# Designing a minibinder for a bacterial ferritin-like protein

A tryptophan sits on a helix at the center of our site, its broad indole ring offering both a nonpolar face and a hydrogen-bond donor. It belongs to our target, a bacterial ferritin-like diiron domain-containing protein. Every structure and effect we will discuss was computed, by predicting the complex and evaluating its interface, and none was measured.

Here is the target: MGTTGRAVVDLNVEELIADLRRAYLDELLAFYSYWITAAVAEGFHGEELAEHFKEEAAEELGHARKLAERILELGGNPVVHPKEWEAGAHAPWTAPRANWADADGMIQDQIKAEAGAIRAYNALAKKTFGKDPITYKLATELLEDEVGHEEFLENLLGPQRK

And here is the starting minibinder, 88 residues long: GDDDDDDDEEEEFLFDKIFGLTKQLLRAIKEGDKDKASKILEEFAKTVEKLKDIDVQFVFYYMMIFFLEHKGLDDLVVKLYEEMAKAY

Predicted starting complex, target first:
């Protein structure tokens, strides 16, 4: 724990830790959603989808690591039992569709999850701007990544608008 | 080696193996083959054990527990806890 590093944060640090833990649980559920969806994906383009979602899962795990490190720096505890993950996160787990060949539906579900992540990191960035430069930097880096994830998924879905 | 690149390559290899085991497990579950699923969970736990970062090990264990509980596969949850106990 960084005593001075905690003391210079111009926010209620316990509330900040709670916000970071919520984001941390979001990332664990996102890692899980991508990993399991990648593992079940079948049918036309299912193998290509699986490879993309496996890569996305790895990135979300990297996000979770960065959030856990920040929580620890602030004197918090990132450990949460899996039964409590959904209650502690912003949104419940995005389960893969029952039709494992419904790649478009799976992509659409993950776009919705990424939109939620974008809103959450944007809010964290606004909350920390000028008050905690370290968390602000983390929030904007993760926001940038989630915006890229949304754009990537939208491109995979392609012209299937309507 | 002493830099992050070597650790990333080993982690990527183990991630690929864990991913393959996850696919095999989900197929065994879909087919209703509990004996096969149980054997795959053993190999899953043994592979996760090889990850250098213990926090990442627990992320994979907890992910699998969460999935199995969400599917109502309590026998397999117990099996995974038993395999974890052997590792620790």
């Amino acid at each position: 724990m960084g005593t001075t590093g905690r003391a210079v944060v111009d926010l209620n640090v316990e509330e900040l830790i709670a916000d970071l833990r919520r984001a941390y649980l979001d990332e664990l559920l996102a890692f899980y959603s991508y990993w399991i969806t990648a593992a079940v994906a079948e049918g036309f383009h299912g193998e290509e989808l699986a490879e993309h979602f496996k890569e996305e899962a790895a990135e979300e795990l990297g996000h979770a690591r960065k959030l856990a490190e920040r929580i620890l720096e602030l004197g918090g505890n990132p450990v949460v039992h899996p039964k409590e993950w959904e209650a502690g996160a912003h949104a419940p787990w995005t389960a893969p569709r029952a039709n494992w060949a419904d790649a478009d539906g799976m992509i659409q579900d993950q776009i919705k999850a990424e939109a939620g992540a974008i809103r959450a990191y944007n809010a964290l960035a606004k909350k920390t701007f000028g008050k905690d430069p370290i968390t602000y930097k983390l929030a904007t880096e993760l926001l940038e990544d989630e915006v890229g994830h949304e754009e990537f998924l939208e491109n995979l879905l392609g012209p299937q608008r309507k | 080696g002493d830099d992050d690149d070597d650790d990333d390559e080993e982690e990527e290899f183990l991630f690929d193996k864990i991913f393959g085991l996850t696919k095999q497990l989900l197929r065994a579950i879909k087919e209703g083959d509990k004996d096969k699923a149980s054997k795959i969970l053993e190999e899953f736990a043994k592979t996760v054990e090889k990850l250098k970062d213990i926090d990442v090990q627990f992320v994979f264990y907890y992910m699998m527990i969460f999935f199995l509980e969400h599917k109502g596969l309590d026998d397999l949850v117990v099996k995974l806890y038993e395999e974890m106990a052997k590792a620790y």

That tryptophan is the target's W35, and the binder approached it with helices 1 and 3. A script chose the mutations, applying each set to the best design so far, which we will call the working design. Mutated residues always belong to the binder, and the partners they touch belong to the target.

## T22I+Y81N

T22, on helix 1, hydrogen-bonded to W35 and lay against W35 and A39, while Y81, on helix 4, only grazed H81. Replacing both was predicted to destabilize the complex severely. I22 still touched W35 but had no hydroxyl for the hydrogen bond, and N81 found no steady partner. The lost bond is a plausible cause, though the mutations came together.

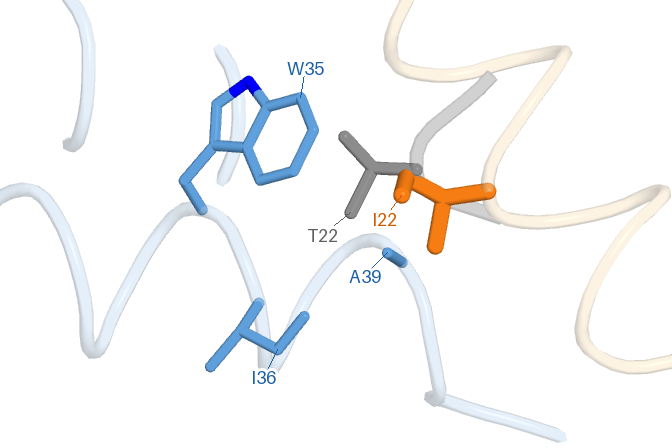
T22I beside the target's W35, I36 and A39, with the old side chain gray, the new one orange and target residues blue. Only one of the repeated predictions is pictured each time, with dashes for its possible hydrogen bonds; a bond that most other predictions lack is treated as absent in the text.

## F66I+F67M

On helix 3, F66 spread across L29, Y32, P82, E86 and W93, and F67 touched I36. This design was predicted to diminish binding. M67 kept I36, but I66 reached only Y32, P82 and W85, suggesting that this wide patch suits a ring better than a short, branched side chain.

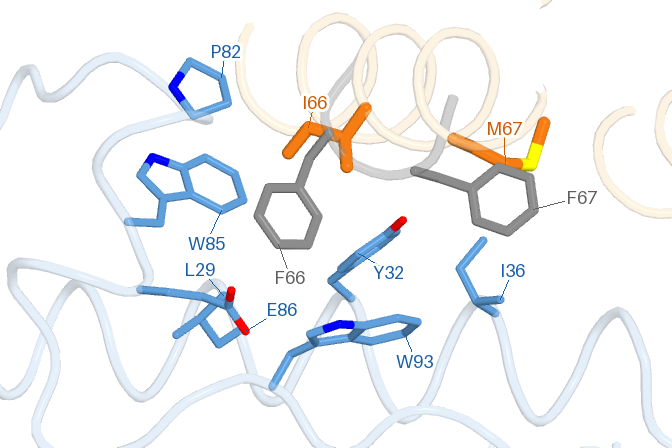
F66I+F67M with the target's L29, Y32, I36, P82 and W93.

## K23R

K23, on helix 1, rested against A39. With arginine there, predicted binding stayed about level, so we kept lysine. R23 added a salt bridge to E47, but exposed charge pairs compete with water and may gain little.

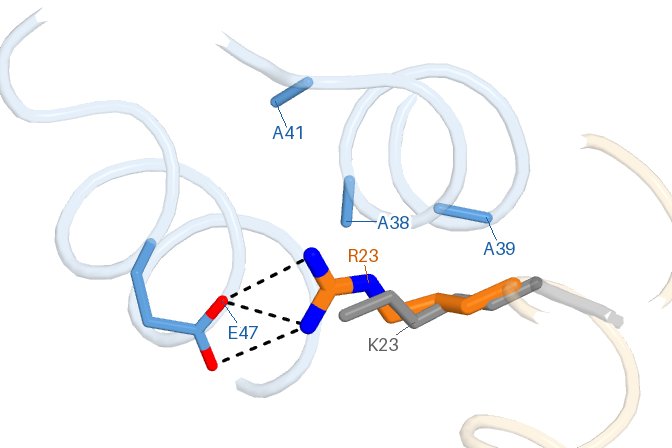
K23R near the target's A39 and E47.

## K30R

Farther along helix 1, K30 formed a salt bridge with E42 and leaned on W100, both in target loops. Arginine was predicted to boost binding, and this became the working design. The partners stayed the same, so the contacts alone do not explain the gain. Perhaps the flat guanidinium group suits a carboxylate and an aromatic ring better than lysine's amine does.

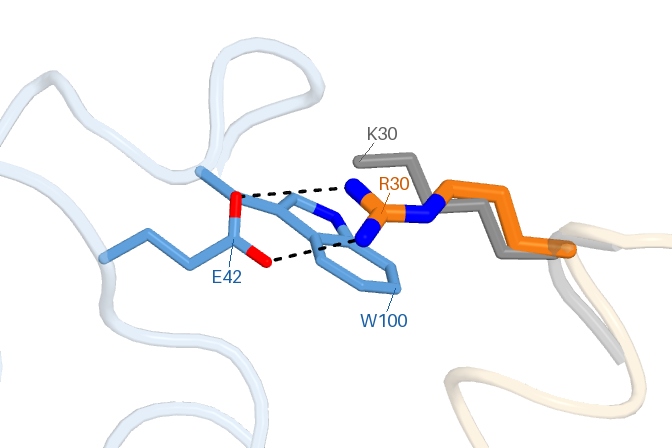
K30R with the target's E42 and W100.

## D16Q+F60L

D16, on helix 1, paired its charge with K54, and F60, on helix 3, lay against F31 and W35. Together the mutations were predicted to destabilize the complex. Q16 made only a hydrogen bond to K54, while L60 met the same rings with a smaller side chain. Either could have been costly.

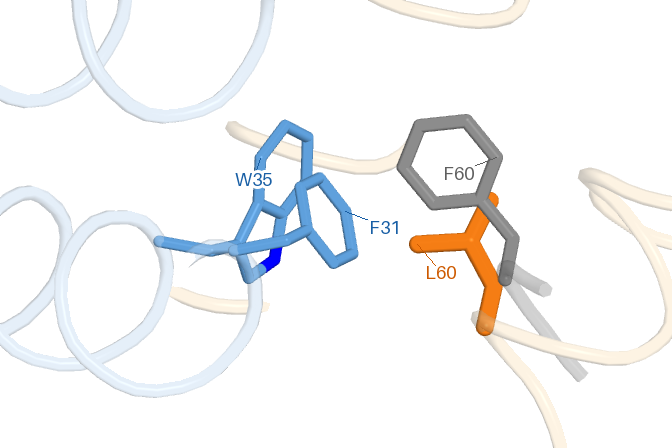
F60L beside the target's F31 and W35.

## I18A

I18 was another helix 1 neighbor of W35. Trimming it left predicted stability essentially unchanged, and the working design stood. A18 still touched W35, while the binder's F15 shifted from L61 to K54. Bulk at position 18 seemed dispensable.

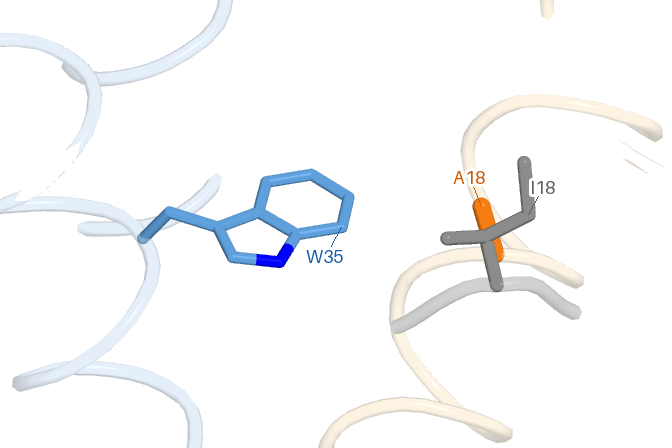
I18A next to the target's W35.

## F19W+T22V+V59Y+F67L

F19 nestled among W35, A38, A39 and K54, and T22 held its bond to W35. On helix 3, V59 met L28, F31 and L61, and F67 brushed I36. Predicted binding was sharply diminished, and the binder could not be placed reliably. Crowding at 19 or 59 and the missing hydroxyl at 22 are all suspects.

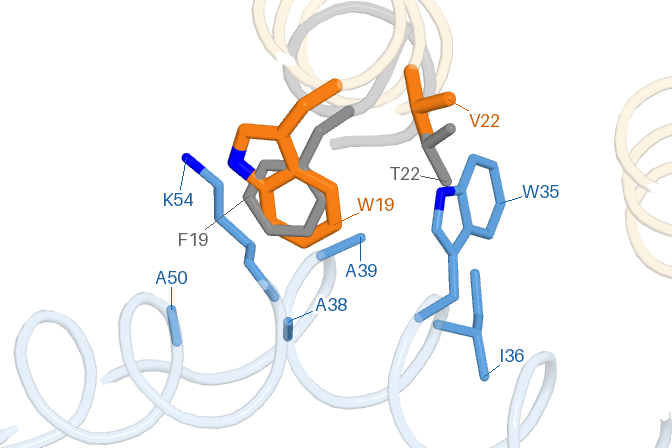
F19W+T22V with the target's W35, A38, A39 and K54.

## F15Y+R30Q+V59F+E69G

F15 touched L61, R30 engaged E42 and W100, V59 sat against L28, F31 and L61, and E69 skimmed K83. This combination was predicted to destabilize the complex greatly, leaving no trustworthy model of the interface. Once again a ring had replaced V59, but a lost charge at 30 or a helix-loosening glycine could also be responsible.

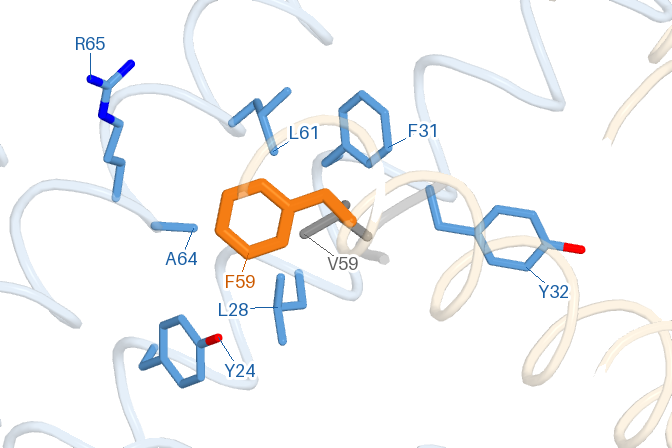
V59F among the target's L28, F31 and L61.

## H70R

H70, on helix 3, lay against W93. Arginine made no appreciable difference to predicted binding, so histidine stayed. R70 gave up W93 for a salt bridge to E86, apparently an even trade.

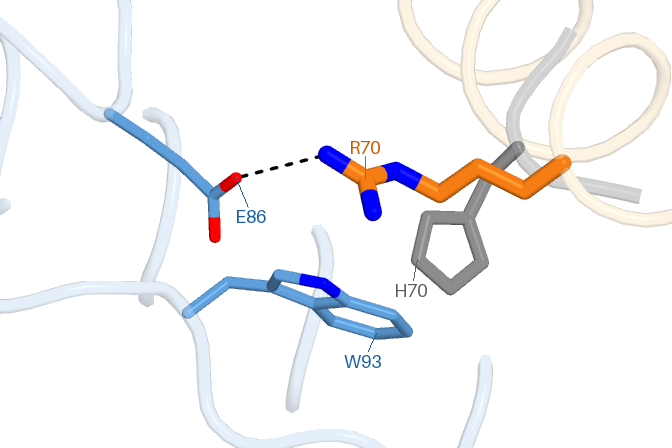
H70R with the target's E86 and W93.

## E11W+F60P

E11, on helix 1, had no regular partner, whereas F60 touched F31 and W35. The pair was predicted to diminish binding drastically. Neither new residue made lasting contact with the target. Proline is the likelier culprit, since it removes the aromatic ring and interrupts a helix's backbone hydrogen bonds.

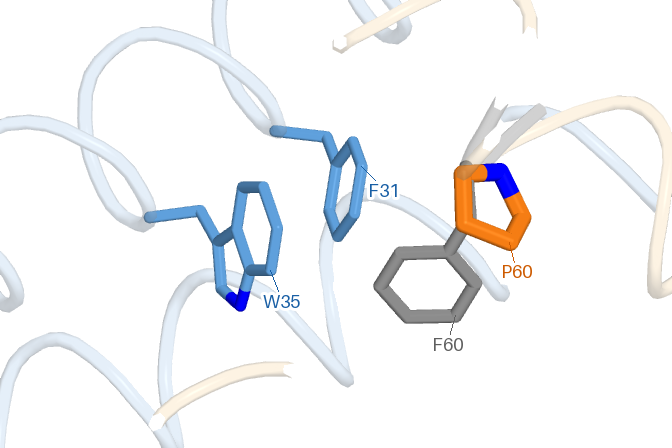
F60P near the target's F31 and W35.

## D16H+K23L

D16 had its salt bridge to K54, and K23 its contact with A39. Here the prediction was a strongly destabilized complex. L23 kept A39, but H16 scarcely reached K54, and the binder's R27 lost hydrogen bonds to the backbone of A39 and V40. Both replacements of D16 had removed its charge and fared poorly, although neither was tested alone.

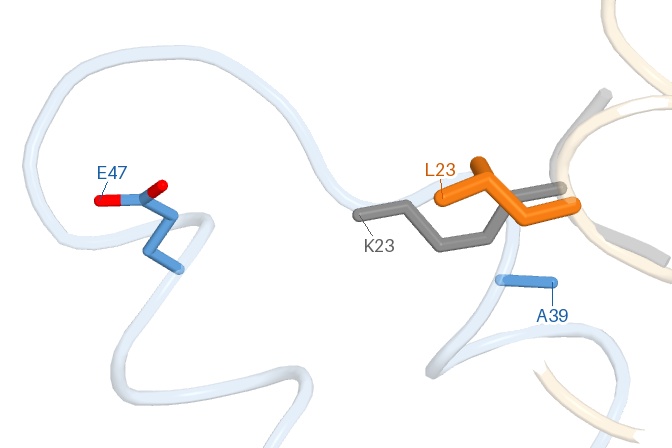
K23L with the target's A39 and E47.

## T22A

This design changed only T22, the hydrogen-bond partner of W35 and neighbor of A39. That was enough for a steep fall in predicted binding, with no dependable placement of the binder. Alanine could hardly crowd the site, and isoleucine and valine had also appeared in poor designs. All three lack a hydroxyl, which points to the bond with W35.

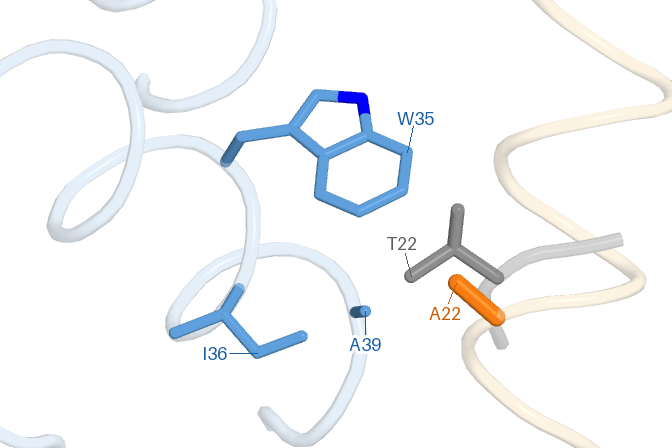
T22A beside the target's W35, I36 and A39.

## F19Q+K23R+L26K+R27F

On helix 1, F19 met W35, A38, A39 and K54, K23 touched A39, and L26 covered A39 and V40. R27 bonded to the backbone of A39 and V40, paired with E42 and touched W100. Changing all four was predicted to destabilize the complex profoundly, and the binding arrangement became uncertain. K23R had been neutral alone, so suspicion falls on the polar replacements at 19 and 26 and the loss of R27.

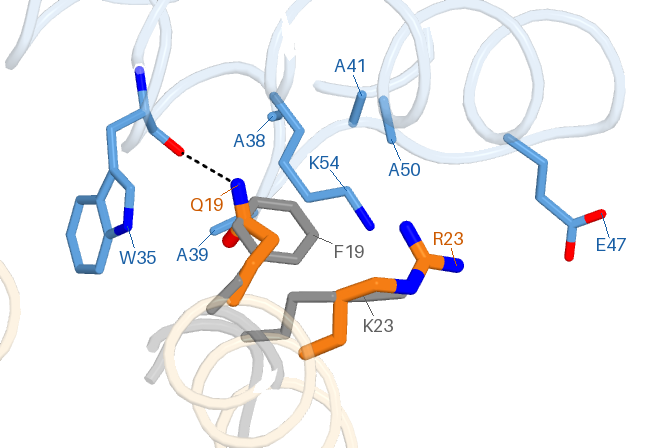
F19Q+K23R with the target's W35, A38, A39, E47 and K54.

## R27M+Y62W

R27 held that network with A39, V40, E42 and W100, while Y62, on helix 3, rested on P82 and W85. Binding was predicted to diminish. W62 preserved its contacts, but M27 hardly reached E42 or W100. Methionine supplies neither arginine's charge nor its hydrogen-bond donors, which probably explains the decline.

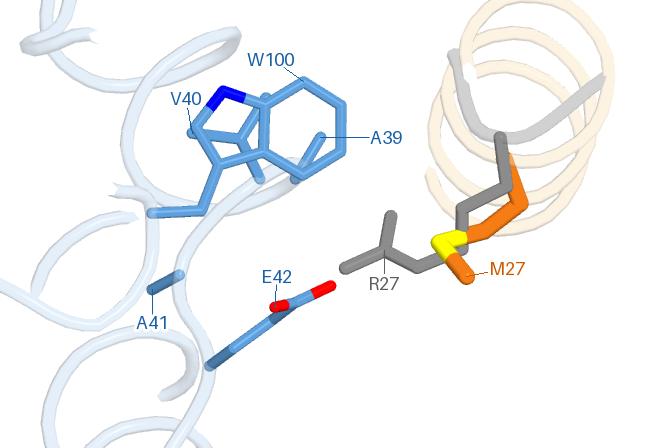
R27M with the target's A39, V40, E42 and W100.

## E11D+D53N+V59I+V78A

E11 and, on helix 4, V78 had no consistent target contact. D53, in a loop, formed a salt bridge with R65, and V59 faced L28, F31 and L61. These mutations were predicted to stabilize the complex, and all four entered the working design. D11 and A78 stayed off the interface, N53 touched R65 without a salt bridge, and I59 kept valine's partners. Its extra carbon may fill that hydrophobic patch better, but no design isolated it.

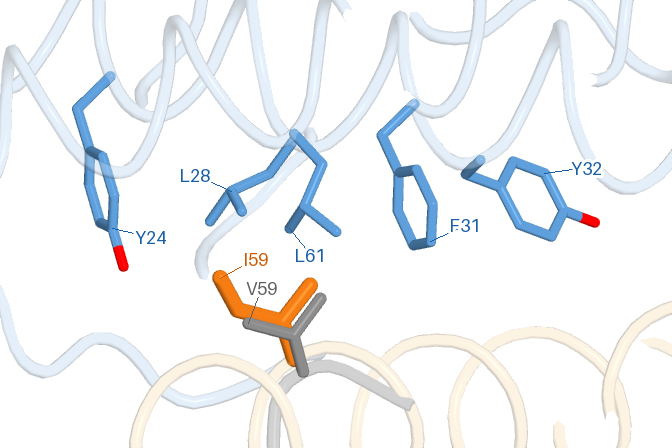
V59I among the target's L28, F31 and L61.

## M63F

M63, in the middle of helix 3, lay among F31, Y32 and W35. Phenylalanine was predicted to diminish binding dramatically. F63 gained I36 and a backbone hydrogen bond to Y32, yet lost F31. A flexible methionine presumably settles between these rings in a way that a rigid ring cannot.

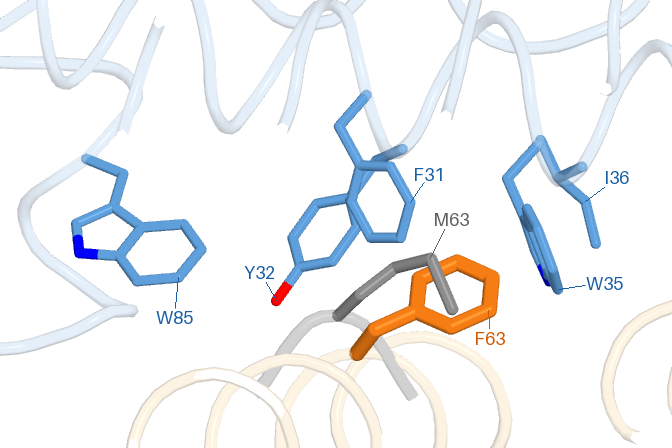
M63F with the target's F31, Y32, W35 and I36.

## R30Q+E69Q

R30 engaged E42 and W100, and E69 by now had no steady partner. The two glutamines were predicted to destabilize the complex heavily. Q69 touched K83 and Q30 retained W100, but the salt bridge from 30 to E42 disappeared, as did the bonds from the binder's R27 to the target backbone. Positive charge at 30 may help secure this whole corner.

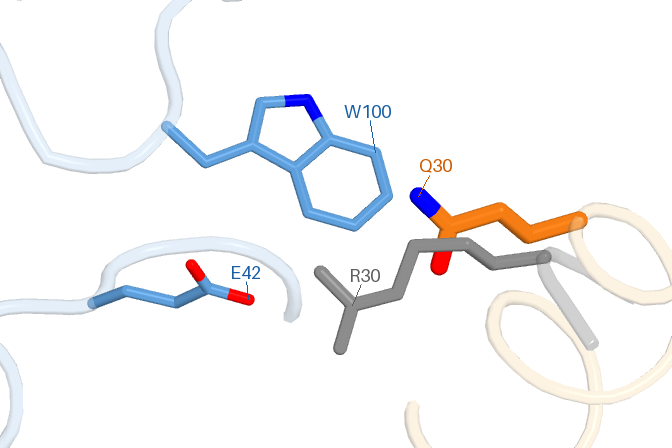
R30Q with the target's E42 and W100.

## Y62D+F67Y

Y62 rested on P82 and W85, and F67 now touched Y32 and I36. This pair was predicted to boost binding, and we carried both forward. D62 and Y67 kept the same partners, while the binder's L26 moved from A39 to I36 and its E69 reached K83. These shifts do not clearly explain the gain, and neither mutation can take sole credit.

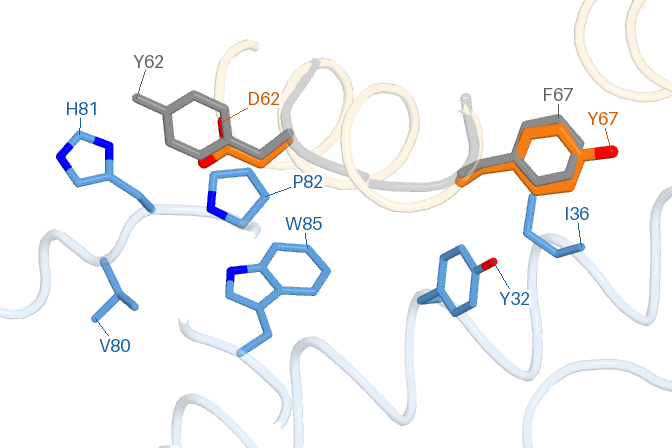
Y62D+F67Y with the target's Y32, I36, P82 and W85.

## What this target wants

That last design was the best overall, carrying E11D+K30R+D53N+V59I+Y62D+F67Y+V78A. Its interface was modelled confidently, and it was predicted to bind far better than the start.

Here is its sequence: GDDDDDDDEEDEFLFDKIFGLTKQLLRAIREGDKDKASKILEEFAKTVEKLKNIDVQFIFYDMMIFYLEHKGLDDLVAKLYEEMAKAY

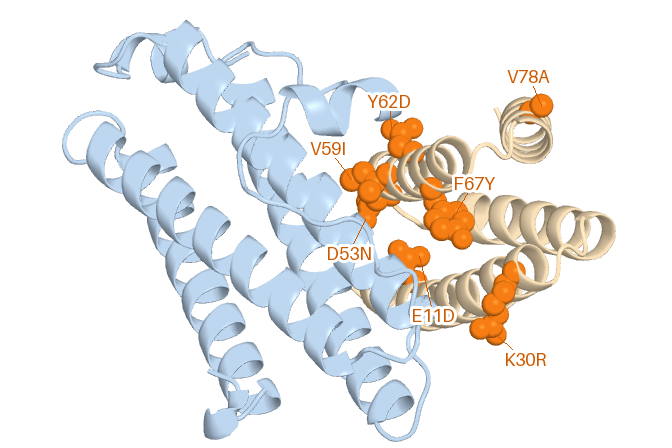
The final complex, with the target pale blue, the binder pale orange and side chains that differ from the start as orange spheres.

The predictions favored a binder that surrounds the target's W35 with nonpolar side chains and hydrogen-bonds to it through T22. The clearest preferences, from single mutations, were threonine over alanine at 22, flexible methionine over phenylalanine at 63, and arginine over lysine at 30.

With less certainty, since those mutations came in groups, they favored phenylalanines at binder positions 19, 60 and 66, a hydrophobic residue at 26 and an aliphatic one at 59. Around that core, they favored R27 joining R30 at the target's E42 and W100, and D16 opposite the target's K54. Binder positions 18, 23 and 70 tolerated the single changes tried, and 62 did not need a ring.

The predictions argued against removing the hydroxyl at 22, putting rings at 59 or 63, placing proline in helix 3, or neutralizing 16, 27 or 30.